The target was a Nudix hydrolase domain-containing protein from Paraburkholderia, possibly a single domain of it: MAMKHRATVICHEAGHVLLVARTLSRWALPGGRVKPGETLRDAALRELREETSLQAMNVTYLFQFGGIRTRHYVFVATLPGDAIPKPANEIERCGWFPVSRIASLPASVSTRGIVQLMGHAMGALKRPHEGMRAARRRLRKQNAGTLGAYEHAPTRKRGHAAKRGKRTLR

The starting design was a 71-residue minibinder: QSPEEKAEKMMEKYQKTYKDSDKLFFVQMDKFDPESGKWFRRYALYELKKDESGKYVLEQIPPSKVEEIER

The two are predicted to dock like this:
């Protein structure tokens, strides 16, 4: 089976990461398959915009994270000031989650691994002192308008389309 | 052989050893070495494990355990 190549985007602010979910799907990092003729960097920028309405100023490559049939090329986005994500296209929900919640959040397997590894790769998630509290309050307010009952595990088929049968490797 | 091909072969080998293979991950990172002033490409295997409280935690497979499996 051919390896799937996905550009996967971390937006990190104040110890939170931005996640998205399709209807009845687990939470996942923004991202998607690279189109023919598209660079991984351009795919990352495009997928973030298409799924969250965010236009990143830049994306910076961090690492590759490879499962059985899918290789994630993981980027960190640099966002404008108080950028506000809005679900778009096939995304029903988006929201900011504390990194500490990823181990128990109903998220895709790869998202759980990538977010946990990001914390290790970027060093300790040490706060800049007082600015972090204000940012966290803002992020909680943003979530209050968009998450509601969907913060918990939805009834679902396997996550986003990228987790389909190729991953069974049998 | 490319780093991607090496990663795929290592993943396949260790999946036969680990029953819960859907949670085994190969990671490629570039790390800066301040002593040499150069960037080095590093590879590592991780397993996503469920702890006693039901949380999924990413744990690196120790290089020594990897070498033992390869024998």
């Amino acid at each position: 089976m051919a390896m799937k190549h996905r550009a996967t985007v971390i937006c990190h602010e104040a110890g939170h990461v931005l996640l998205v979910a399709r209807t009845l799907s687990r939470w996942a990092l923004p991202g998607g398959r690279v189109k023919p003729g598209e660079t991984l960097r351009d795919a990352a920028l495009r997928e973030l915009r298409e799924e969250t309405s965010l236009q990143a100023m830049n994306v910076t490559y961090l690492f590759q994270f490879g499962g059985i049939r899918t290789r994630h090329y993981v980027f960190v986005a640099t966002l404008p000031g108080d950028a506000i994500p809005k679900p778009a296209n096939e995304i029903e929900r988006c929201g900011w989650f504390p990194v500490s919640r990823i181990a128990s959040l109903p998220a895709s397997v790869s998202t759980r691994g990538i977010v946990q590894l990001m914390g290790h790769a970027m060093g300790a998630l040490k706060r800049p002192h007082e600015g972090m509290r204000a940012a966290r309050r803002r992020l909680r307010k943003q979530n209050a308008g968009t998450l509601g009952a969907y913060e918990h595990a939805p009834t679902r088929k396997r996550g986003h389309a990228a987790k389909r049968g190729k991953r069974t490797l049998r | 052989q490319s780093p991607e091909e090496k990663a795929e072969k290592m993943m396949e080998k260790y999946q036969k050893t680990y029953k819960d293979s859907d949670k085994l991950f190969f990671v490629q990172m570039d790390k800066f070495d301040p002593e040499s002033g150069k960037w080095f490409r590093r590879y590592a295997l991780y397993e996503l494990k469920k702890d006693e409280s039901g949380k999924y935690v990413l744990e690196q497979i120790p290089p020594s355990k990897v070498e033992e499996i390869e024998r």

The site combined a target strand (Y61 to G66), the loop after it (G67 to R69), a second loop around A103, and a helical surface including V109, R112, G113, Q116, L117 and A121. The binder's first strand paired with the target strand, with backbone hydrogen bonds from F26 to target G66 and from Q28 to target Q64. Between these, and on either side, binder F25, V27 and M29 packed against the target, while Y46 on the second strand and K55, Y56 and L58 on the third covered the helical surface and A103. All structures and outcomes described here were computed, not measured.

The first variant combined M11F, Y56W and E59K, and was predicted to bind better. On the binder's first helix, M11 had only grazed target G66, whereas F11 packed against G67. W56 preserved the tyrosine's backbone hydrogen bonds to target A103 and Q116 and its packing on R112. Position 59 had no steady contact either way. Larger aromatic surfaces may have helped, but no mutation was isolated. All three were carried forward as the running best.

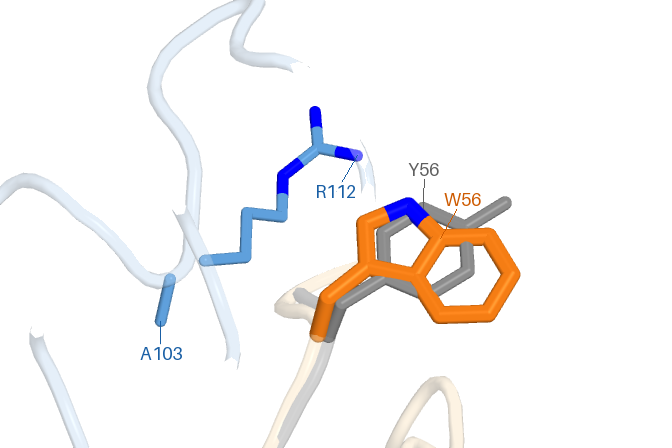
Y56W beside target A103 and R112, with the old side chain in gray, the new one in orange and target residues in blue. Each close-up shows one of several predicted models, with close polar atoms joined by dashes; the text goes by what most predictions agree on, which may be fewer bonds.

Carrying M29I, the binder was predicted to bind worse than the running best. Methionine on the first strand had reached both target F63 and L117; isoleucine kept only F63, and the pose shifted. A shorter, branched side chain probably could not span the two hydrophobic residues. M29 stayed.

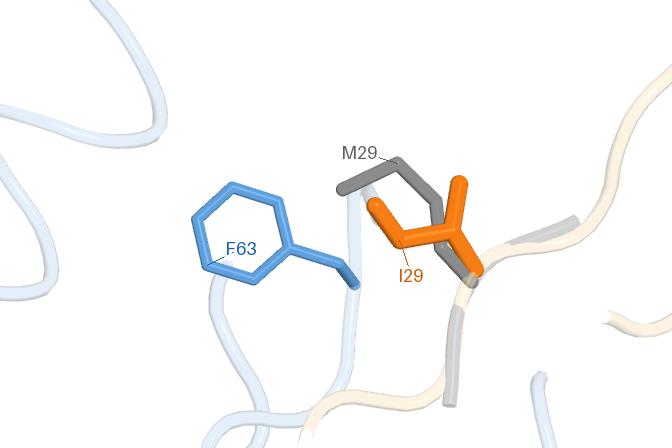
M29I beside target F63, with the old binder laid onto the new pose.

The modelled interaction benefited from K13E. Neither residue at this first-helix position touched the target steadily, and the pose moved, costing binder Q15 its packing on target I68. The contacts did not explain the gain. E13 joined the running best.

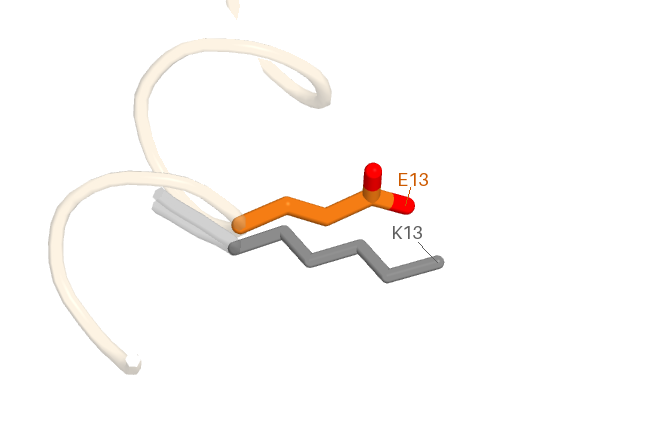
K13E, with the old binder laid onto the new pose and no target residue close enough to draw.

For L58N, the computed verdict was a greatly impaired binder. Leucine on the third strand had packed against target G113, Q116 and L117. Asparagine retained the backbone hydrogen bond to Q116 and added a bond to the backbone of G113, but gave up the packing. The pose shifted, and binder F11 lost its packing on target G67. Glycine leaves room on a helix for a nonpolar side chain to settle, and a hydrogen bond was apparently a poor substitute. L58 was retained.

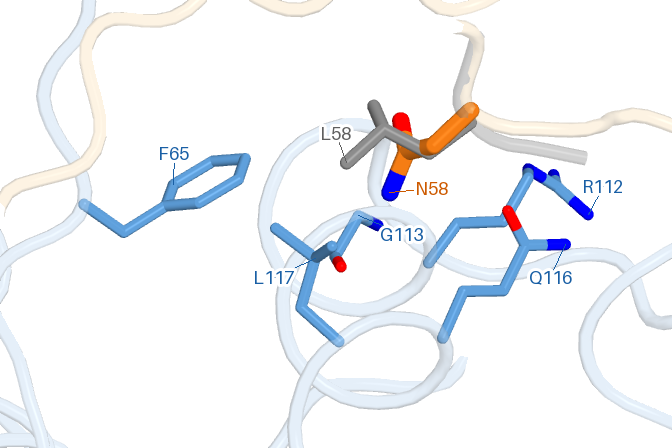
L58N among target F65, R112, G113, Q116 and L117.

The mutation D22E brought essentially no change in predicted binding. Both acids, in the loop before the binder's first strand, only brushed target I68 and V109. The pose moved, but the extra length found no new partner, and D22 stayed.

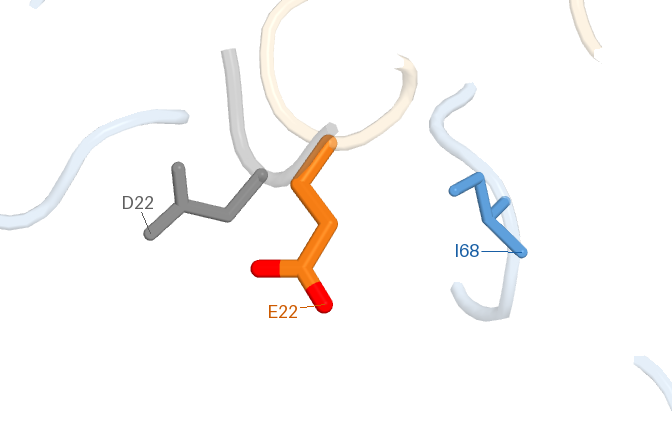
D22E near target I68.

L48I left the binder's expected binding about the same. Leucine on the second strand had packed on target V109 and R112, and isoleucine kept R112 alone in a shifted pose. The position seemed to tolerate either hydrophobic shape. The running best was unchanged.

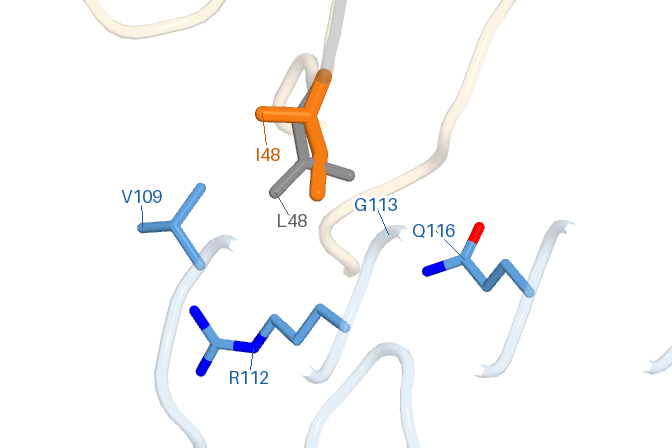
L48I beside target V109, R112, G113 and Q116.

With S21P, the binder was predicted to outperform the running best. Serine and proline both packed on target I68, although the pose changed. Proline may have stiffened the binder loop leading into the paired strand while offering I68 a less polar surface. P21 was kept.

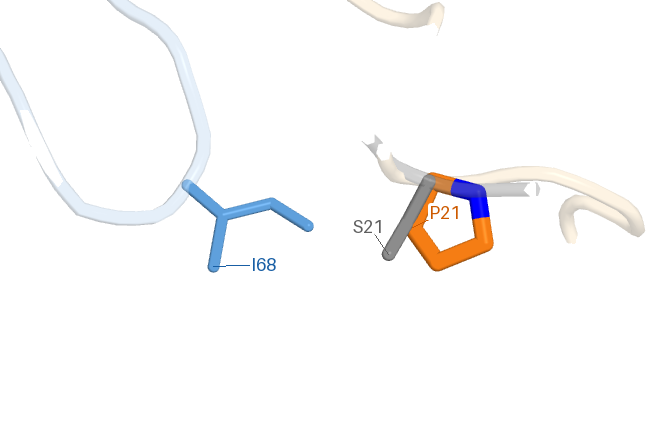
S21P against target I68.

The predicted interaction with the A7M, K23N and L48I variant improved. Position 7 on the binder's first helix remained without steady contact, and loop position 23 still only skimmed target V109. This time I48 held both target V109 and R112. As the pose shifted, binder M29 gained packing on target L117, while binder E8 lost a salt bridge to target R71. L48I alone had been neutral, so the gain may have come from the other two mutations or from the combination. All three entered the running best.

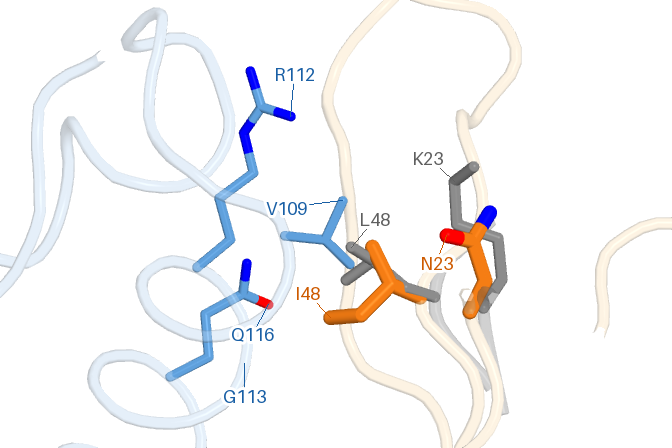
L48I and K23N, shown with target V109, R112, G113 and Q116.

The variant with P21F, F25Y and Y46L was modelled as a much poorer binder. F21 lost the proline's light touch on target I68. Y25 kept target F65, G67 and V109 but exchanged S110 for G66, and L46 still packed on L117. In the shifted pose, binder D22 lost a salt bridge to target R69, and L58 its backbone bond to target Q116. New contacts from binder E8 and F26 to target R71, and from F11 to target G67, did not compensate. The added hydroxyl at 25 may have fitted poorly in largely nonpolar surroundings, but blame could not be assigned. None was kept.

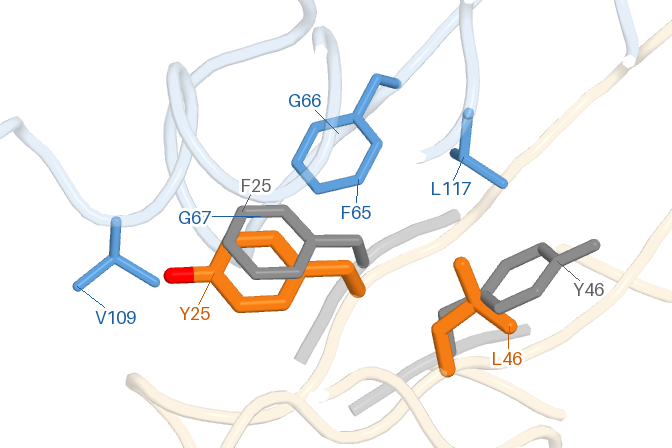
F25Y and Y46L with target F65, G66, G67, V109 and L117, the old binder laid onto the new pose.

Introducing Q15K made no real difference to computed binding. Both side chains packed on target I68 from the binder's first helix, despite a shift in pose, presumably through the aliphatic stem they share. Q15 stayed.

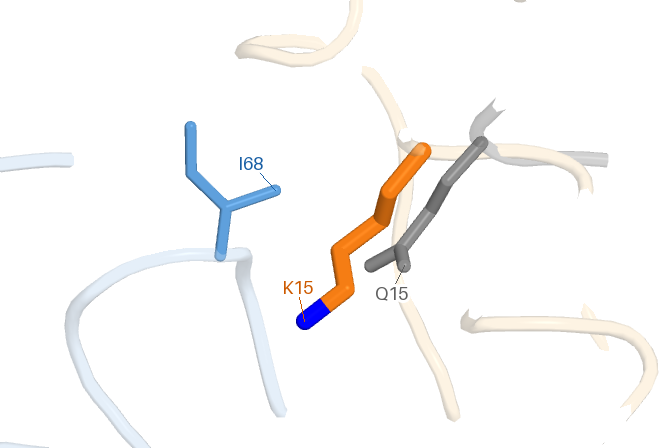
Q15K against target I68.

Together, F11Y, F25V and L58W made the binder far worse in prediction. The complex could not be placed with confidence, so its contacts were unknown. Previously, F11 had grazed target G66, F25 had packed on target F65, G67, V109 and S110, and L58 on target F65, G113, Q116 and L117. Valine may have left a gap and tryptophan may have crowded the target helix, though neither was tested alone. The variant was dropped.

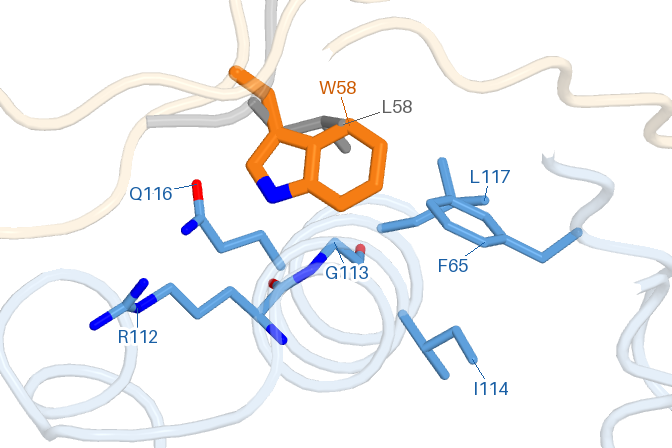
L58W among target F65, R112, G113, I114, Q116 and L117, with the variant laid onto the earlier design's pose.

Carrying Q1M, the binder fell behind the running best in predicted binding. Its N-terminal residue had no steady target contact in either form. The pose moved and binder E8 regained its salt bridge to target R71, which left the decline unexplained. Q1 stayed.

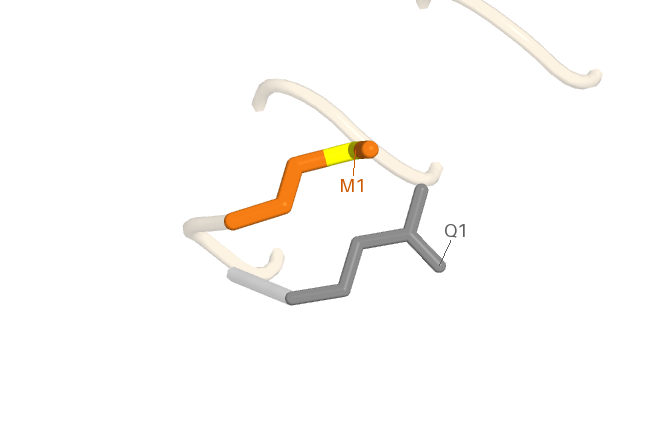
Q1M, with the old binder laid onto the new pose and no target residue within drawing range.

The modelled interaction suffered heavily with F11N, D22M and F25S. N11 made only glancing contact with target G67 and I68, and M22 could not form the aspartate's salt bridge to target R69. S25 kept target F65 but lost G67, V109 and S110. The pose shifted, adding packing of binder M7 on target R71 and of W56 on target A103. Losing the ring at 25 and the charge at 22 were both plausible causes. None of the three was kept.

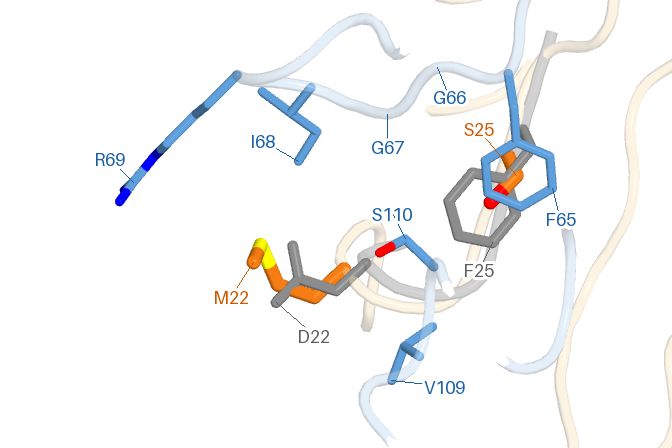
F25S and D22M with target F65, G66, G67, I68, R69, V109 and S110.

For P21Q, L24F and L58E, the prediction was a severely weakened binder. Q21 lost touch with target I68, while F24, on the first strand, skimmed target G66 and G67 as leucine had. E58 kept only target L117, losing F65, G113 and Q116, including the backbone bond. In the altered pose, binder D22, V27 and I48 lost target R69, L117 and V109 respectively, while E8 and F26 gained target R71 and F11 gained target G67. A charge in the leucine's nonpolar seat was a likely contributor, consistent with L58N. The running best stood.

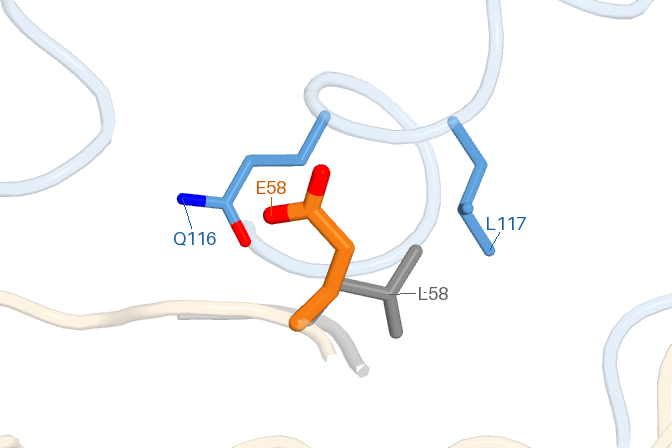
L58E beside target Q116 and L117, with the old binder laid onto the new pose.

Making the K55R mutation left predicted binding about level. Both long, basic side chains packed on target A103 from the third strand, suggesting that either would serve. Binder Q15 lost its packing on target I68, and K55 was retained.

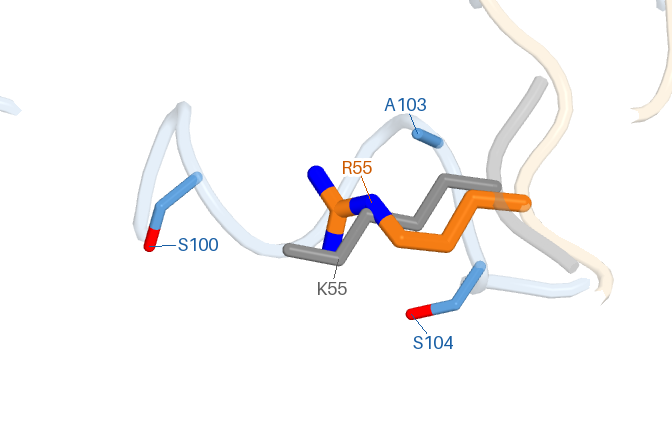
K55R near target S100, A103 and S104.

The best design overall carried A7M, M11F, K13E, S21P, K23N, L48I, Y56W and E59K. It had a confidently modelled interface and was predicted to bind far better than the start: QSPEEKMEKMFEEYQKTYKDPDNLFFVQMDKFDPESGKWFRRYALYEIKKDESGKWVLKQIPPSKVEEIER

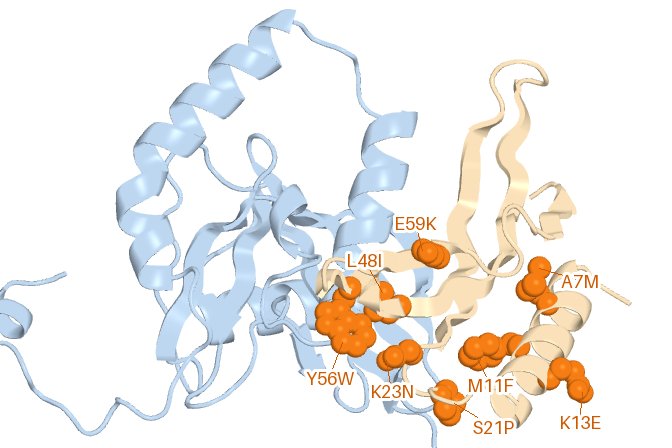
The final complex, with the target in pale blue, the binder in pale orange and side chains that differ from the start as orange spheres.

For this target, the predictions favored a binder strand paired with target Q64 and G66 through positions 28 and 26, and a hydrophobic face laid over target F63, F65, V109 and L117. The clearest needs were leucine at binder position 58, against target G113, Q116 and L117, and a long, flexible methionine at 29. Phenylalanine at 25 also looked important, since every variant replacing it fared far worse, though always alongside other mutations. Binder V27 and Y46 completed the packing on target L117, and an aromatic residue at 56 lay on target R112 while backbone bonds tied that position to A103 and Q116.

At the rim, the predictions favored proline at binder position 21 and, for unclear reasons, glutamate at 13. They accepted either acid at 22, where the final aspartate paired with target R69, along with leucine or isoleucine at 48, glutamine or lysine at 15, and lysine or arginine at 55. They argued against polar or charged residues at 58, isoleucine at 29 and methionine at 1, and less certainly against tryptophan at 58 or any replacement of F25. Extra contacts with target R71 never rescued a variant, so preserving the central hydrophobic packing appeared to matter more.